# Antibody Fv variants against a DUF4288 domain-containing protein

The target was a DUF4288 domain-containing protein from Bacteroidota, possibly a single domain of the full protein. Its site combined aromatic and polar residues on strands, an acidic stretch of helix and a loop bearing an arginine.

Target sequence: MKAYTAQIIYKIKCDGISTEQYEEQWRLVFASDMRDALFQARVVAKEEETTFVDRHGRTVAWELVAVKDMQEVDVKHGSLLFSSVKEIEPIASPLWTEPETVMNKKADTWH

Starting Fv: VH: QVQLQESGPGLVKPSETLSLTCTVSGFIVSSNDWHWVRQAPGKGLEWLGVIESDGDTDYNTPFTSRLTISVDTSKNQFSLKLSSVTAADTAVYYCAREYQFYFDHWGQGTLVTVSS VL: EIVLTQSPDFQSVTPKEKVTITCRASQSLTNDIHWYQQKPDQSPKLLIKHTSKSASGIPSRFSGSGSGTDFTLTINSLEAEDAATYYCQQGDDGIYTFGQGTKLEIK

Predicted complex (target, then binder):
């Protein structure tokens, strides 16, 4: 068994709230190869979808958007599990930026 | 590394106010829902209340008149004040983070004894 | 207020046996329930979320099921380290409640 990291992205939908929120998760999966790792990551990602009614009577859902950025890792002290190179650009690229989505926002109830 | 750590006096006199602070690392306090849960010695878990990311609070019915939960965003902390305490308020107090209606992170707990 | 009643309150069990703990809600729940394990002098630890989904790192011998008012936690082959108190929890009406707890001891 080999270890892999996977980036898993959920859209958080809440009735009566027009802003879109997203949650980015990084998960370990153990698999025999990359193809198997993608399958295992998709299984976990689908299992973690959920829907409930919040304290204000609104239906809230975590809806799977993507499983991506898979890579094999060594599980030991100092191992690189995730890295991202981002450009700080004067011109924002629409192809890499979702409207109203900020990748550093987490499970807030809105926006 | 996510960590929640309770702090405050371990001994409080009857009729005084119990005051506890939870220091949070690994999460932004204003972006999450935070709870206080207590456990009297040898007893079960008792939910006290929540402060939501927008500052709204909800308190368990027996505590609505005595409990205040607040947030200090500059210190990344949230706090509990329980007024007019009696010996029945002696318990281990936990802070906890809610995710999807369950508590996925807990502090290690702090014992507060109410005694003369 | 929704009351969660666990059964049994206490059980002394032999290793490798199957253990079933029940949690009954005083009214039908819209949302799921969650299970916690608490060992002496430790914080509660999330075990099962959303009725039947394992929390991260939880051994496969732990499983949950149920709906409506009746929920169960099953330990399929008890290990000595499973000696602990177990709690169910819900938050369906915005008031969070725990069951009274089930203490398991190992013979």
């Amino acid at each position: 068994m080999k270890a892999y990291t996977a980036q898993i992205i959920y859209k958080i939908k809440c009735d009566g709230i027009s802003t879109e929120q997203y949650e980015e998760q990084w998960r370990l999966v153990f698999a025999s190869d990359m193809r198997d790792a993608l399958f295992q990551a998709r299984v976990v990602a689908k299992e973690e979808e959920t829907t409930f009614v919040d304290r204000h009577g609104r239906t809230v859902a975590w809806e799977l958007v993507a499983v991506k950025d898979m890579q094999e890792v060594d599980v030991k002290h100092g191992s690189l599990l995730f890295s991202s190179v981002k450009e700080i650009e004067p011109i924002a690229s629409p192809l890499w930026t979702e409207p109203e989505t900020v990748m550093n926002k987490k499970a807030d109830t809105w926006h | 590394q996510v960590q929640l750590q309770e702090s405050g006096p371990g001994l409080v006199k009857p009729s005084e106010t119990l005051s506890l602070t939870c220091t949070v690392s690994g999460f932004i306090v204003s972006s999450n829902d935070w709870h206080w849960v207590r456990q009297a010695p040898g007893k079960g878990l008792e939910w006290l209340g929540v402060i939501e990311s927008d500052g709204d609070t909800d308190y368990n019915t027996p505590f609505t008149s005595r409990l205040t939960i607040s947030v200090d965003t500059s210190k990344n902390q949230f706090s509990l004040k329980l007024s007019s305490v009696t010996a029945a308020d002696t318990a281990v107090y936990y802070c906890a983070r809610e995710y999807q209606f369950y508590f996925d992170h807990w502090g290690q707990g702090t014992l507060v004894t109410v005694s003369s | 207020e929704i009351v969660l009643t666990q059964s049994p309150d206490f059980q002394s069990v032999t290793p490798k046996e199957k253990v079933t703990i029940t949690c009954r809600a005083s009214q039908s729940l819209t949302n799921d329930i969650h299970w916690y394990q608490q060992k002496p002098d430790q914080s509660p630890k999330l075990l099962i979320k959303h009725t039947s989904k394992s929390a991260s790192g939880i051994p496969s011998r732990f499983s949950g099921s149920g709906s409506g008012t009746d929920f169960t936690l099953t330990i399929n082959s008890l290990e000595a380290e499973d000696a602990a108190t177990y709690y169910c929890q819900q938050g369906d009406d915005g008031i969070y409640t725990f069951g009274q707890g089930t203490k398991l001891e190992i013979k």

All structures and effects on binding described here came from a structure prediction model, not from laboratory tests. Binder residues carry the prefix H: (heavy chain) or L: (light chain), and unprefixed residues belong to the target. Numbering is sequential along each chain and follows no antibody scheme.

In the starting model, CDR-H3 lay against target Phe52 and Trp62, while H:Asp33, H:Glu52 and H:Glu98 formed salt bridges with target Arg55. Two light-chain lysines reached the acidic stretch. Each round edited the running best, initially this starting Fv, and was compared with it.

## Round 1: H:N32H and L:N31Y

Due to H:N32H and L:N31Y, the predicted interaction was severely undermined. H:Asn32 in CDR-H1 had made no lasting contact, whereas L:Asn31 in CDR-L1 had rested on Phe52 and hydrogen-bonded to the Val53 backbone. The variant could not be placed reliably on the target. A tyrosine may have been too bulky to replace the small amide, though the effects of the two edits could not be separated.

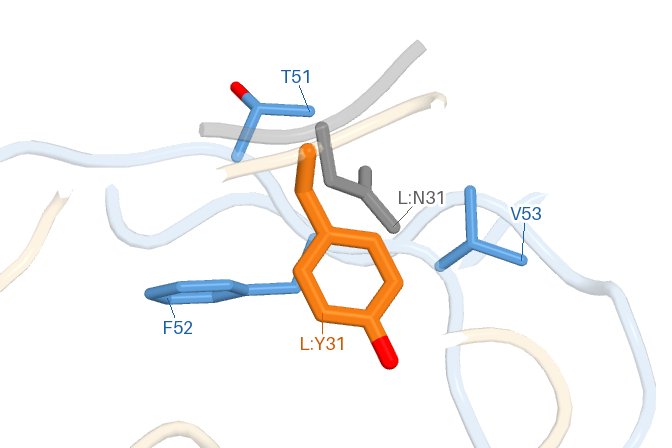
L:N31Y beside target Thr51, Phe52 and Val53, with the old side chain in gray, the new one in orange and target residues in blue. Dashes in these pictures mark polar contacts in a single prediction; the text counts only contacts that most of the models share.

## Round 2: H:S31R and L:H50G

H:S31R with L:H50G seemed to diminish predicted affinity sharply. H:Ser31 in CDR-H1 had lacked a consistent partner, and L:His50 in CDR-L2 had only grazed Thr50. No dependable pose emerged for the variant, and such sparse contacts did not explain so large a loss.

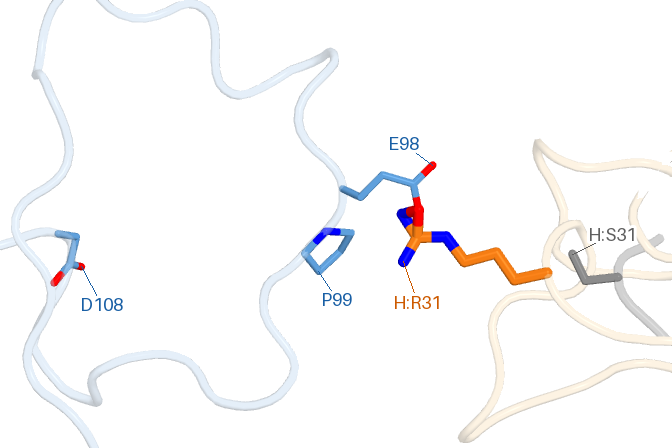
H:S31R with target Glu98, Pro99 and Asp108.

## Round 3: L:K49T

The predicted consequence of L:K49T was greatly weakened binding. This framework lysine had formed a salt bridge with Glu48 while sitting near the like charge of Arg27. With threonine, the binding mode became uncertain. Losing the salt bridge probably cost more than any relief from repulsion could repay.

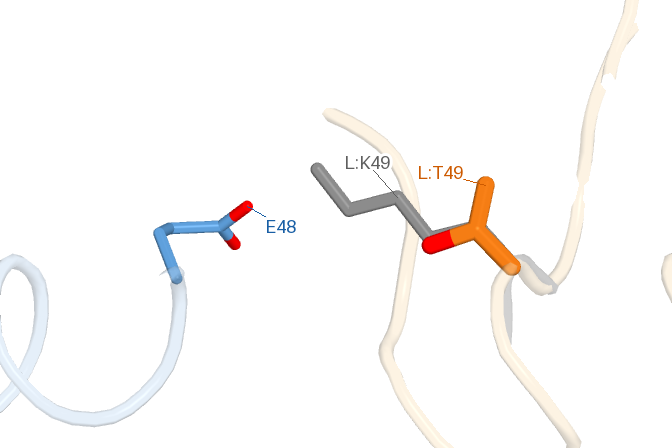
L:K49T laid onto the earlier design's pose, with target Glu48.

## Round 4: L:K49N

L:K49N left the Fv a much weaker binder in the model, again without a trustworthy pose. Asparagine can donate hydrogen bonds, but like threonine it is neutral and shorter than lysine. Together, the two results suggested that pairing with Glu48 required reach, positive charge or both.

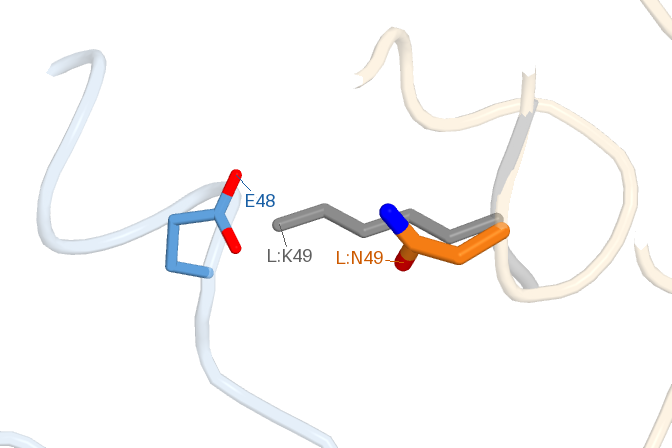
L:K49N overlaid on the earlier design's pose, with target Glu48.

## Round 5: L:N31I and L:K53H

Within the light chain, the L:N31I and L:K53H edits strongly decreased computed affinity. L:Asn31 had hydrogen-bonded to the Val53 backbone, and L:Lys53 in CDR-L2 to the backbone of Glu47 and Glu49. The new contacts could not be determined. Isoleucine has a nonpolar side chain and histidine lacks lysine's reach, so either edit could have broken a link to the target backbone.

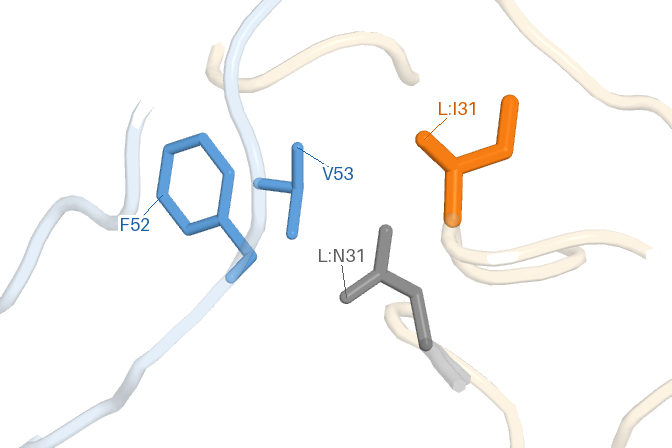
L:N31I with target Phe52 and Val53.

## Round 6: H:Q100P

Predicted affinity for the H:Q100P variant went down steeply. H:Gln100 in CDR-H3 had nestled against Thr50, Phe52 and Trp62, and the proline variant had no well-defined placement. Proline restricts the backbone and offers little reach, so it may have distorted the loop as well as shortening the side chain.

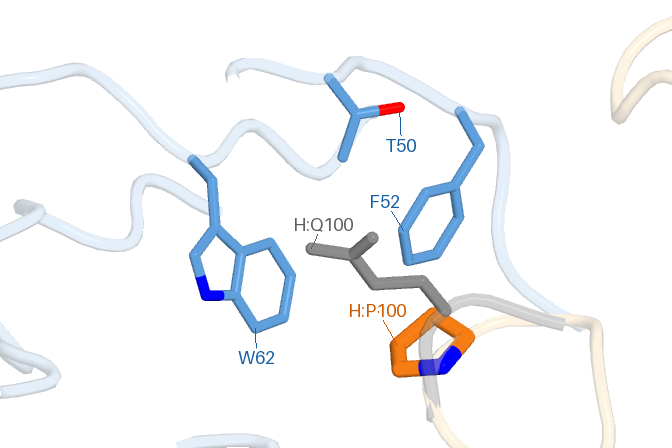
H:Q100P laid onto the earlier design's pose, with target Thr50, Phe52 and Trp62.

## Round 7: H:Q100L

Due to H:Q100L, the modelled interaction was badly undermined, and no reliable complex resulted. Leucine often suits aromatic neighbours such as Phe52 and Trp62, and it imposes none of proline's backbone limits. The position therefore appeared to depend on glutamine's longer, slimmer shape or its polar tip.

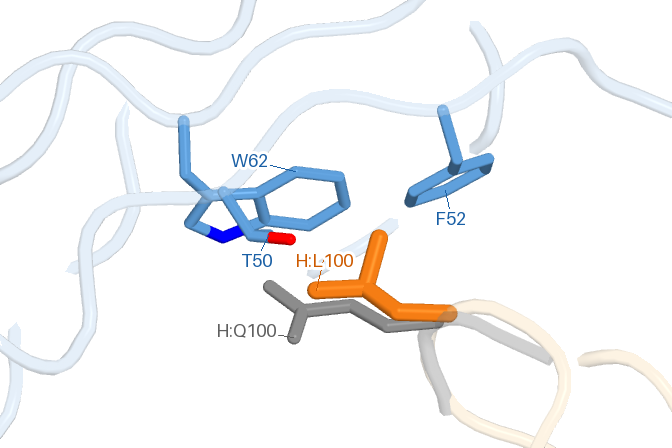
H:Q100L overlaid on the earlier design's pose, with target Thr50, Phe52 and Trp62.

## Round 8: H:E52L and L:Y96E

H:E52L with L:Y96E seemed to leave predicted affinity about intact. In CDR-H2, H:Glu52 had lain against Arg55, formed a salt bridge with it and hydrogen-bonded to His56, whereas leucine only brushed Arg55. In CDR-L3, L:Glu96 replaced the tyrosine's hydrogen bond and packing on Arg55 with a salt bridge. H:Asp33 lost its bridge to that arginine, and H:Phe101 gained contact with it. Gains and losses plausibly cancelled, and the pair was not kept.

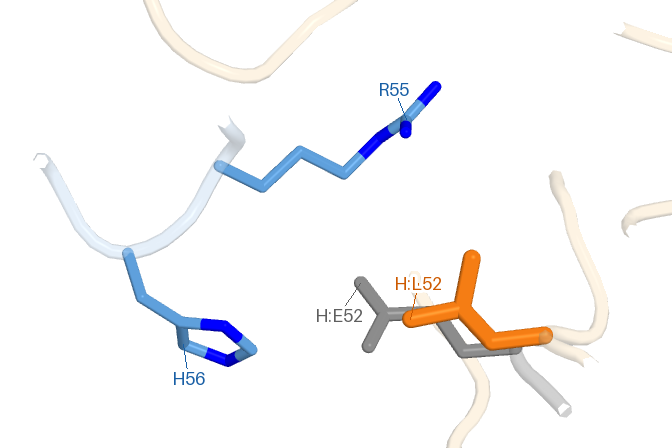
H:E52L with target Arg55 and His56.

## Round 9: L:G94M

The consequence of L:G94M was far weaker predicted binding. L:Gly94 in CDR-L3 had made only glancing contact with Arg55, and the methionine variant could not be positioned with confidence. There may have been no room for a long side chain, or the loop may have needed glycine's backbone freedom.

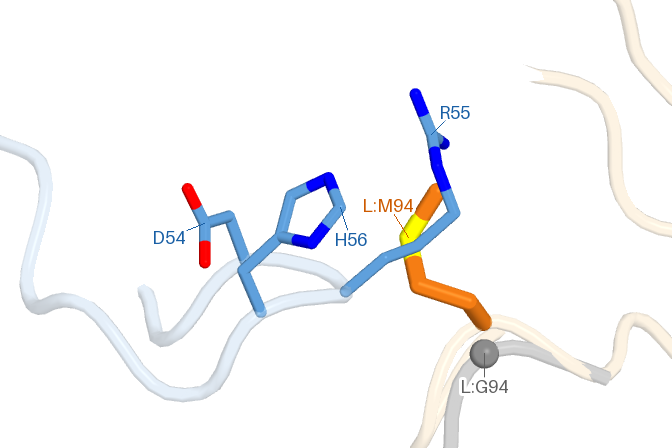
L:G94M laid onto the earlier design's pose, with target Asp54, Arg55 and His56.

## Round 10: H:N32R and H:Q100I

H:N32R and H:Q100I were predicted to leave the Fv a far weaker binder. H:Asn32 had no stable contact to lose, while H:Gln100 had lain against Thr50, Phe52 and Trp62. The variant's pose was unresolved. A poor fit of the branched isoleucine would agree with rounds 6 and 7, but the new arginine could also have contributed.

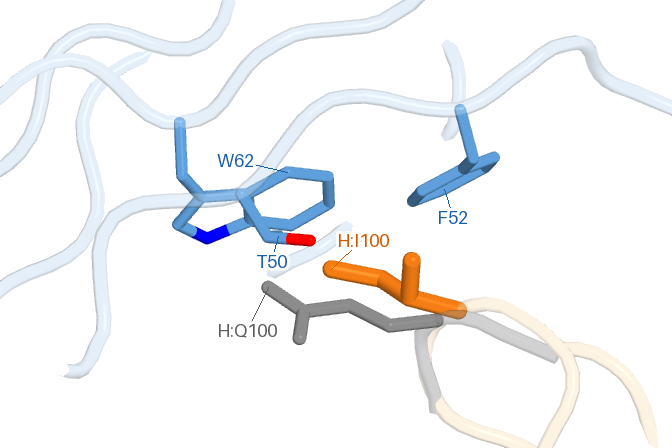
H:Q100I overlaid on the earlier design's pose, with target Thr50, Phe52 and Trp62.

## Round 11: H:E52Y

Within CDR-H2, the H:E52Y edit increased predicted affinity, and the variant became the running best. Tyrosine kept the packing against Arg55 but gave up glutamate's salt bridge and its hydrogen bond to His56. Arg55 gained a salt bridge with H:Asp54 while losing those with H:Asp33 and H:Glu98, along with its hydrogen bond to L:Tyr96. Aromatic rings pack well against arginine's flat guanidinium group, and a ring with an acid nearby may have suited Arg55 better than the original acidic cluster.

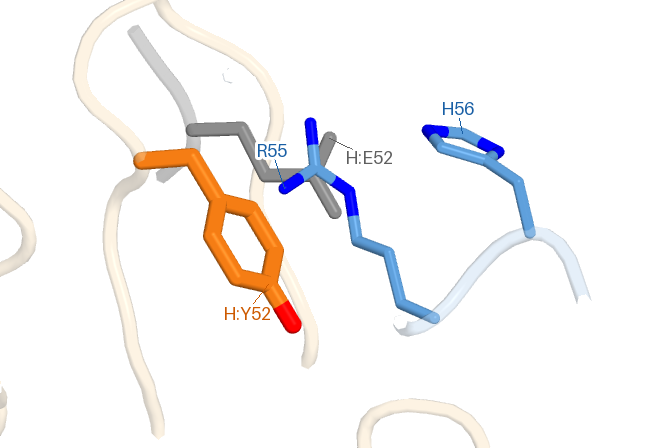
H:E52Y with target Arg55 and His56.

## Round 12: L:N31L

Predicted affinity for the L:N31L variant fell far below that of the running best. L:Asn31 had been hydrogen-bonded to the Val53 backbone, and with leucine no convincing pose remained. Leucine is similar in size but has no amide, which pointed to the hydrogen bond as the important feature. That reading also fitted the tyrosine and isoleucine variants of rounds 1 and 5.

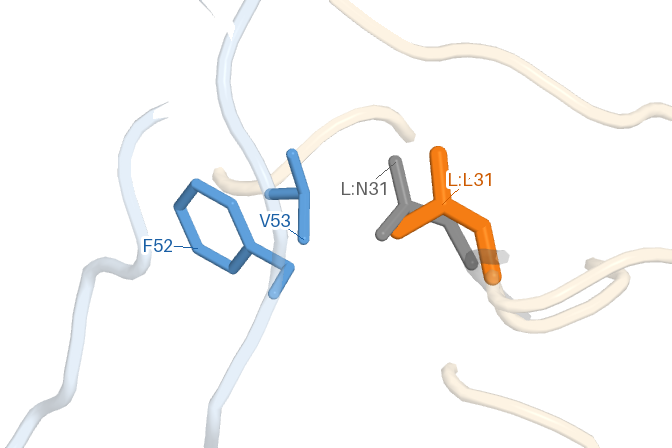
L:N31L laid onto the earlier design's pose, with target Phe52 and Val53.

## Round 13: H:D58E and L:D93G

Due to H:D58E and L:D93G, the computed interaction was reinforced, and both joined H:E52Y in the running best. H:Asp58 in CDR-H2 had skimmed Arg55, while the glutamate made no persistent contact. In CDR-L3, L:Asp93 and its glycine replacement both touched Arg55 only lightly. These contacts did not explain the gain, and neither edit could be credited alone.

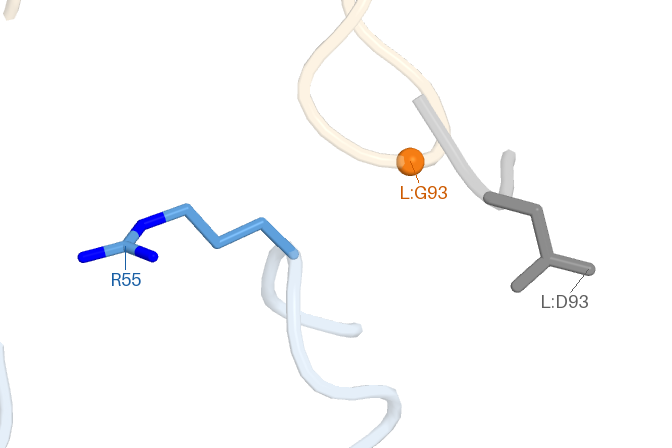
L:D93G with target Arg55.

## Round 14: H:S53N and H:Y99R

H:S53N with H:Y99R seemed to diminish modelled affinity greatly. H:Tyr99 in CDR-H3 had packed against and hydrogen-bonded to both Glu23 and Trp62, whereas arginine made only a salt bridge with Glu23. In CDR-H2, H:Asn53 lost the serine's faint contact with His111. Losing the tyrosine's hold on Trp62 looked the likelier cause, although that edit was not tested alone.

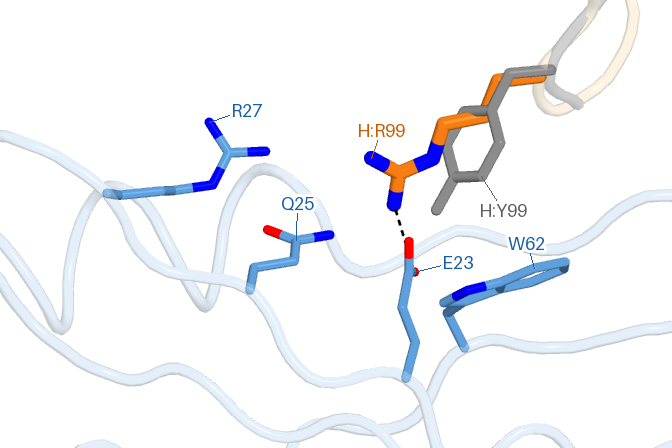
H:Y99R with target Glu23, Gln25, Arg27 and Trp62.

## Round 15: H:Y52T

The expected consequence of H:Y52T was weakened binding. Threonine scarcely reached Arg55, against which the tyrosine had rested, and the salt bridge from H:Asp54 to Arg55 disappeared too. This supported the idea that the large ring both covered the arginine and held it near its acidic partner.

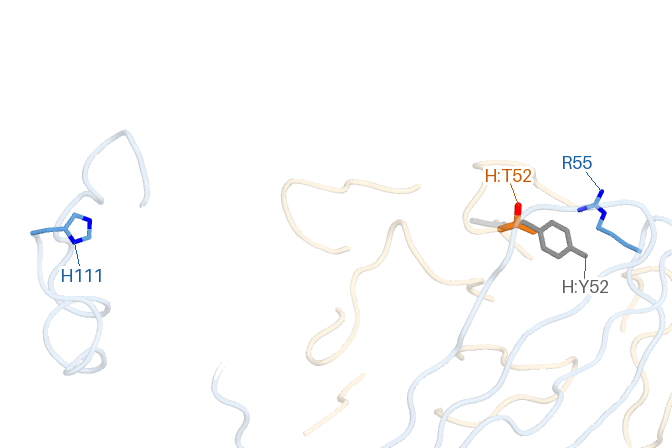
H:Y52T with target Arg55 and His111.

## Round 16: L:G94N

L:G94N left the Fv a weaker predicted binder. Where glycine had hardly met Arg55, asparagine lay against it and hydrogen-bonded to its backbone. The added contacts did not account for the decline. As with methionine, the cost may have come from crowding or from strain in CDR-L3.

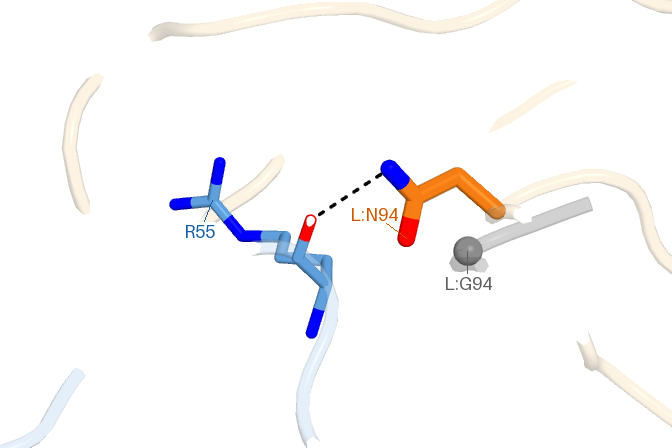
L:G94N with target Arg55.

## Round 17: H:S53D and L:G94A

Within the binder, the H:S53D and L:G94A edits decreased predicted affinity. H:Asp53 lost the serine's slight contact with His111, L:Ala94 pressed on Arg55, and H:Gln100 no longer packed against Trp62. Either edit could have been responsible, but the result matched the other replacements of L:Gly94.

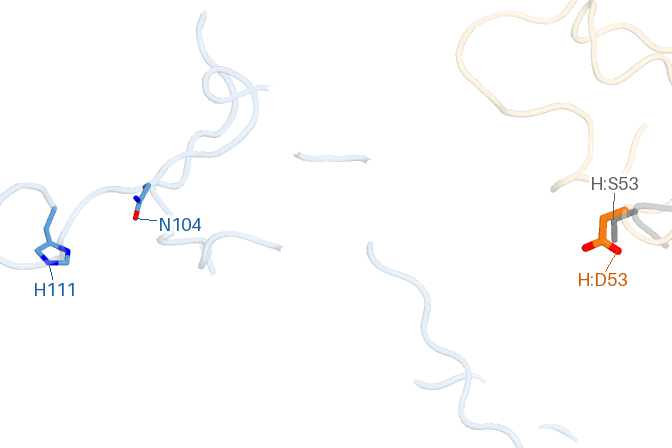
H:S53D with target Asn104 and His111.

## Round 18: H:F101L

Predicted affinity for the H:F101L variant went up, and it became the running best. H:Phe101 in CDR-H3 had spanned Phe52, Val53 and Asp54 of the target, while leucine rested on Phe52 alone. The pose shifted, with H:Gln100 gaining packing against Thr50 and L:Asn31 losing it against Phe52. The smaller hydrophobic side chain may have let the Fv settle into a better overall fit.

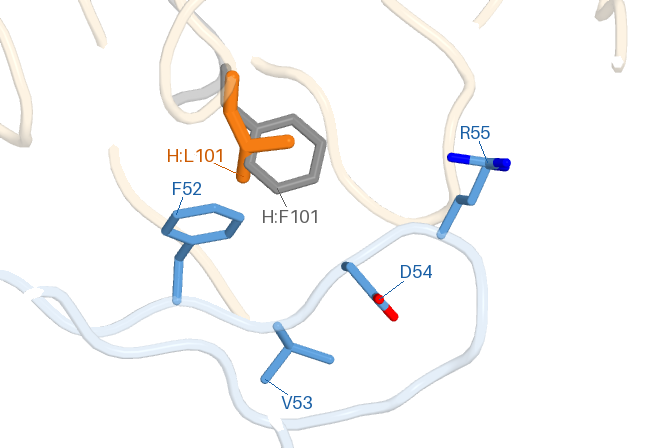
H:F101L with target Phe52, Val53, Asp54 and Arg55.

## The design with H:E52Y, H:D58E, H:F101L and L:D93G

The best design overall carried these four edits. Its predicted binding was far better than that of the starting Fv, with moderate confidence in the modelled interface.

Final Fv: VH: QVQLQESGPGLVKPSETLSLTCTVSGFIVSSNDWHWVRQAPGKGLEWLGVIYSDGDTEYNTPFTSRLTISVDTSKNQFSLKLSSVTAADTAVYYCAREYQLYFDHWGQGTLVTVSS VL: EIVLTQSPDFQSVTPKEKVTITCRASQSLTNDIHWYQQKPDQSPKLLIKHTSKSASGIPSRFSGSGSGTDFTLTINSLEAEDAATYYCQQGDGGIYTFGQGTKLEIK

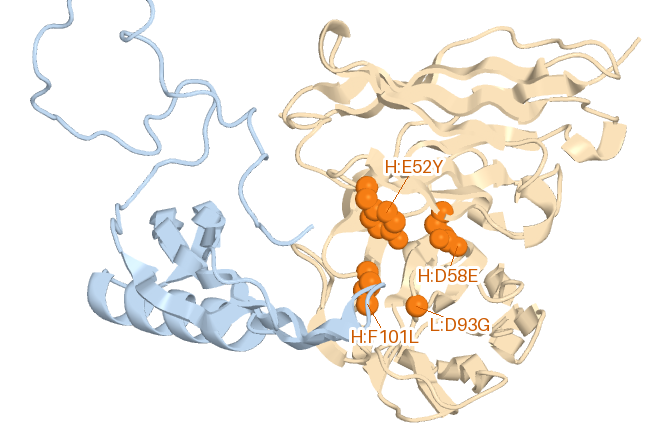
The whole final complex, with the target in pale blue, the binder in pale orange and the side chains that differ from the start as orange spheres.

## What this target wanted from a binder

On the strands, the predictions favored a CDR-H3 that mixed polar groups with close packing. H:Tyr99 engaged Glu23 and Trp62, H:Gln100 lay against Thr50, Phe52 and Trp62, and the medium-sized hydrophobic H:Leu101 met Phe52. At target Arg55, they favored an aromatic ring, H:Tyr52, accompanied in the final model by salt bridges from H:Asp54 and H:Asp56.

In the light chain, they favored the small amide of L:Asn31 for the Val53 backbone, the long positive side chain of L:Lys49 for Glu48, and the absence of a side chain at L:Gly94. L:Lys53 bonded to the backbone of Glu47 and Glu49, while L:Thr30 and H:Ile28 lay against Val53 and Met103 respectively, though none of these three was varied alone.

The predictions argued against hydrophobic replacements for L:Asn31 or H:Gln100, proline in place of H:Gln100, short neutral residues in place of L:Lys49, and a small residue in place of H:Tyr52. They also disfavored every tested replacement of L:Gly94, even those that added contacts with the target.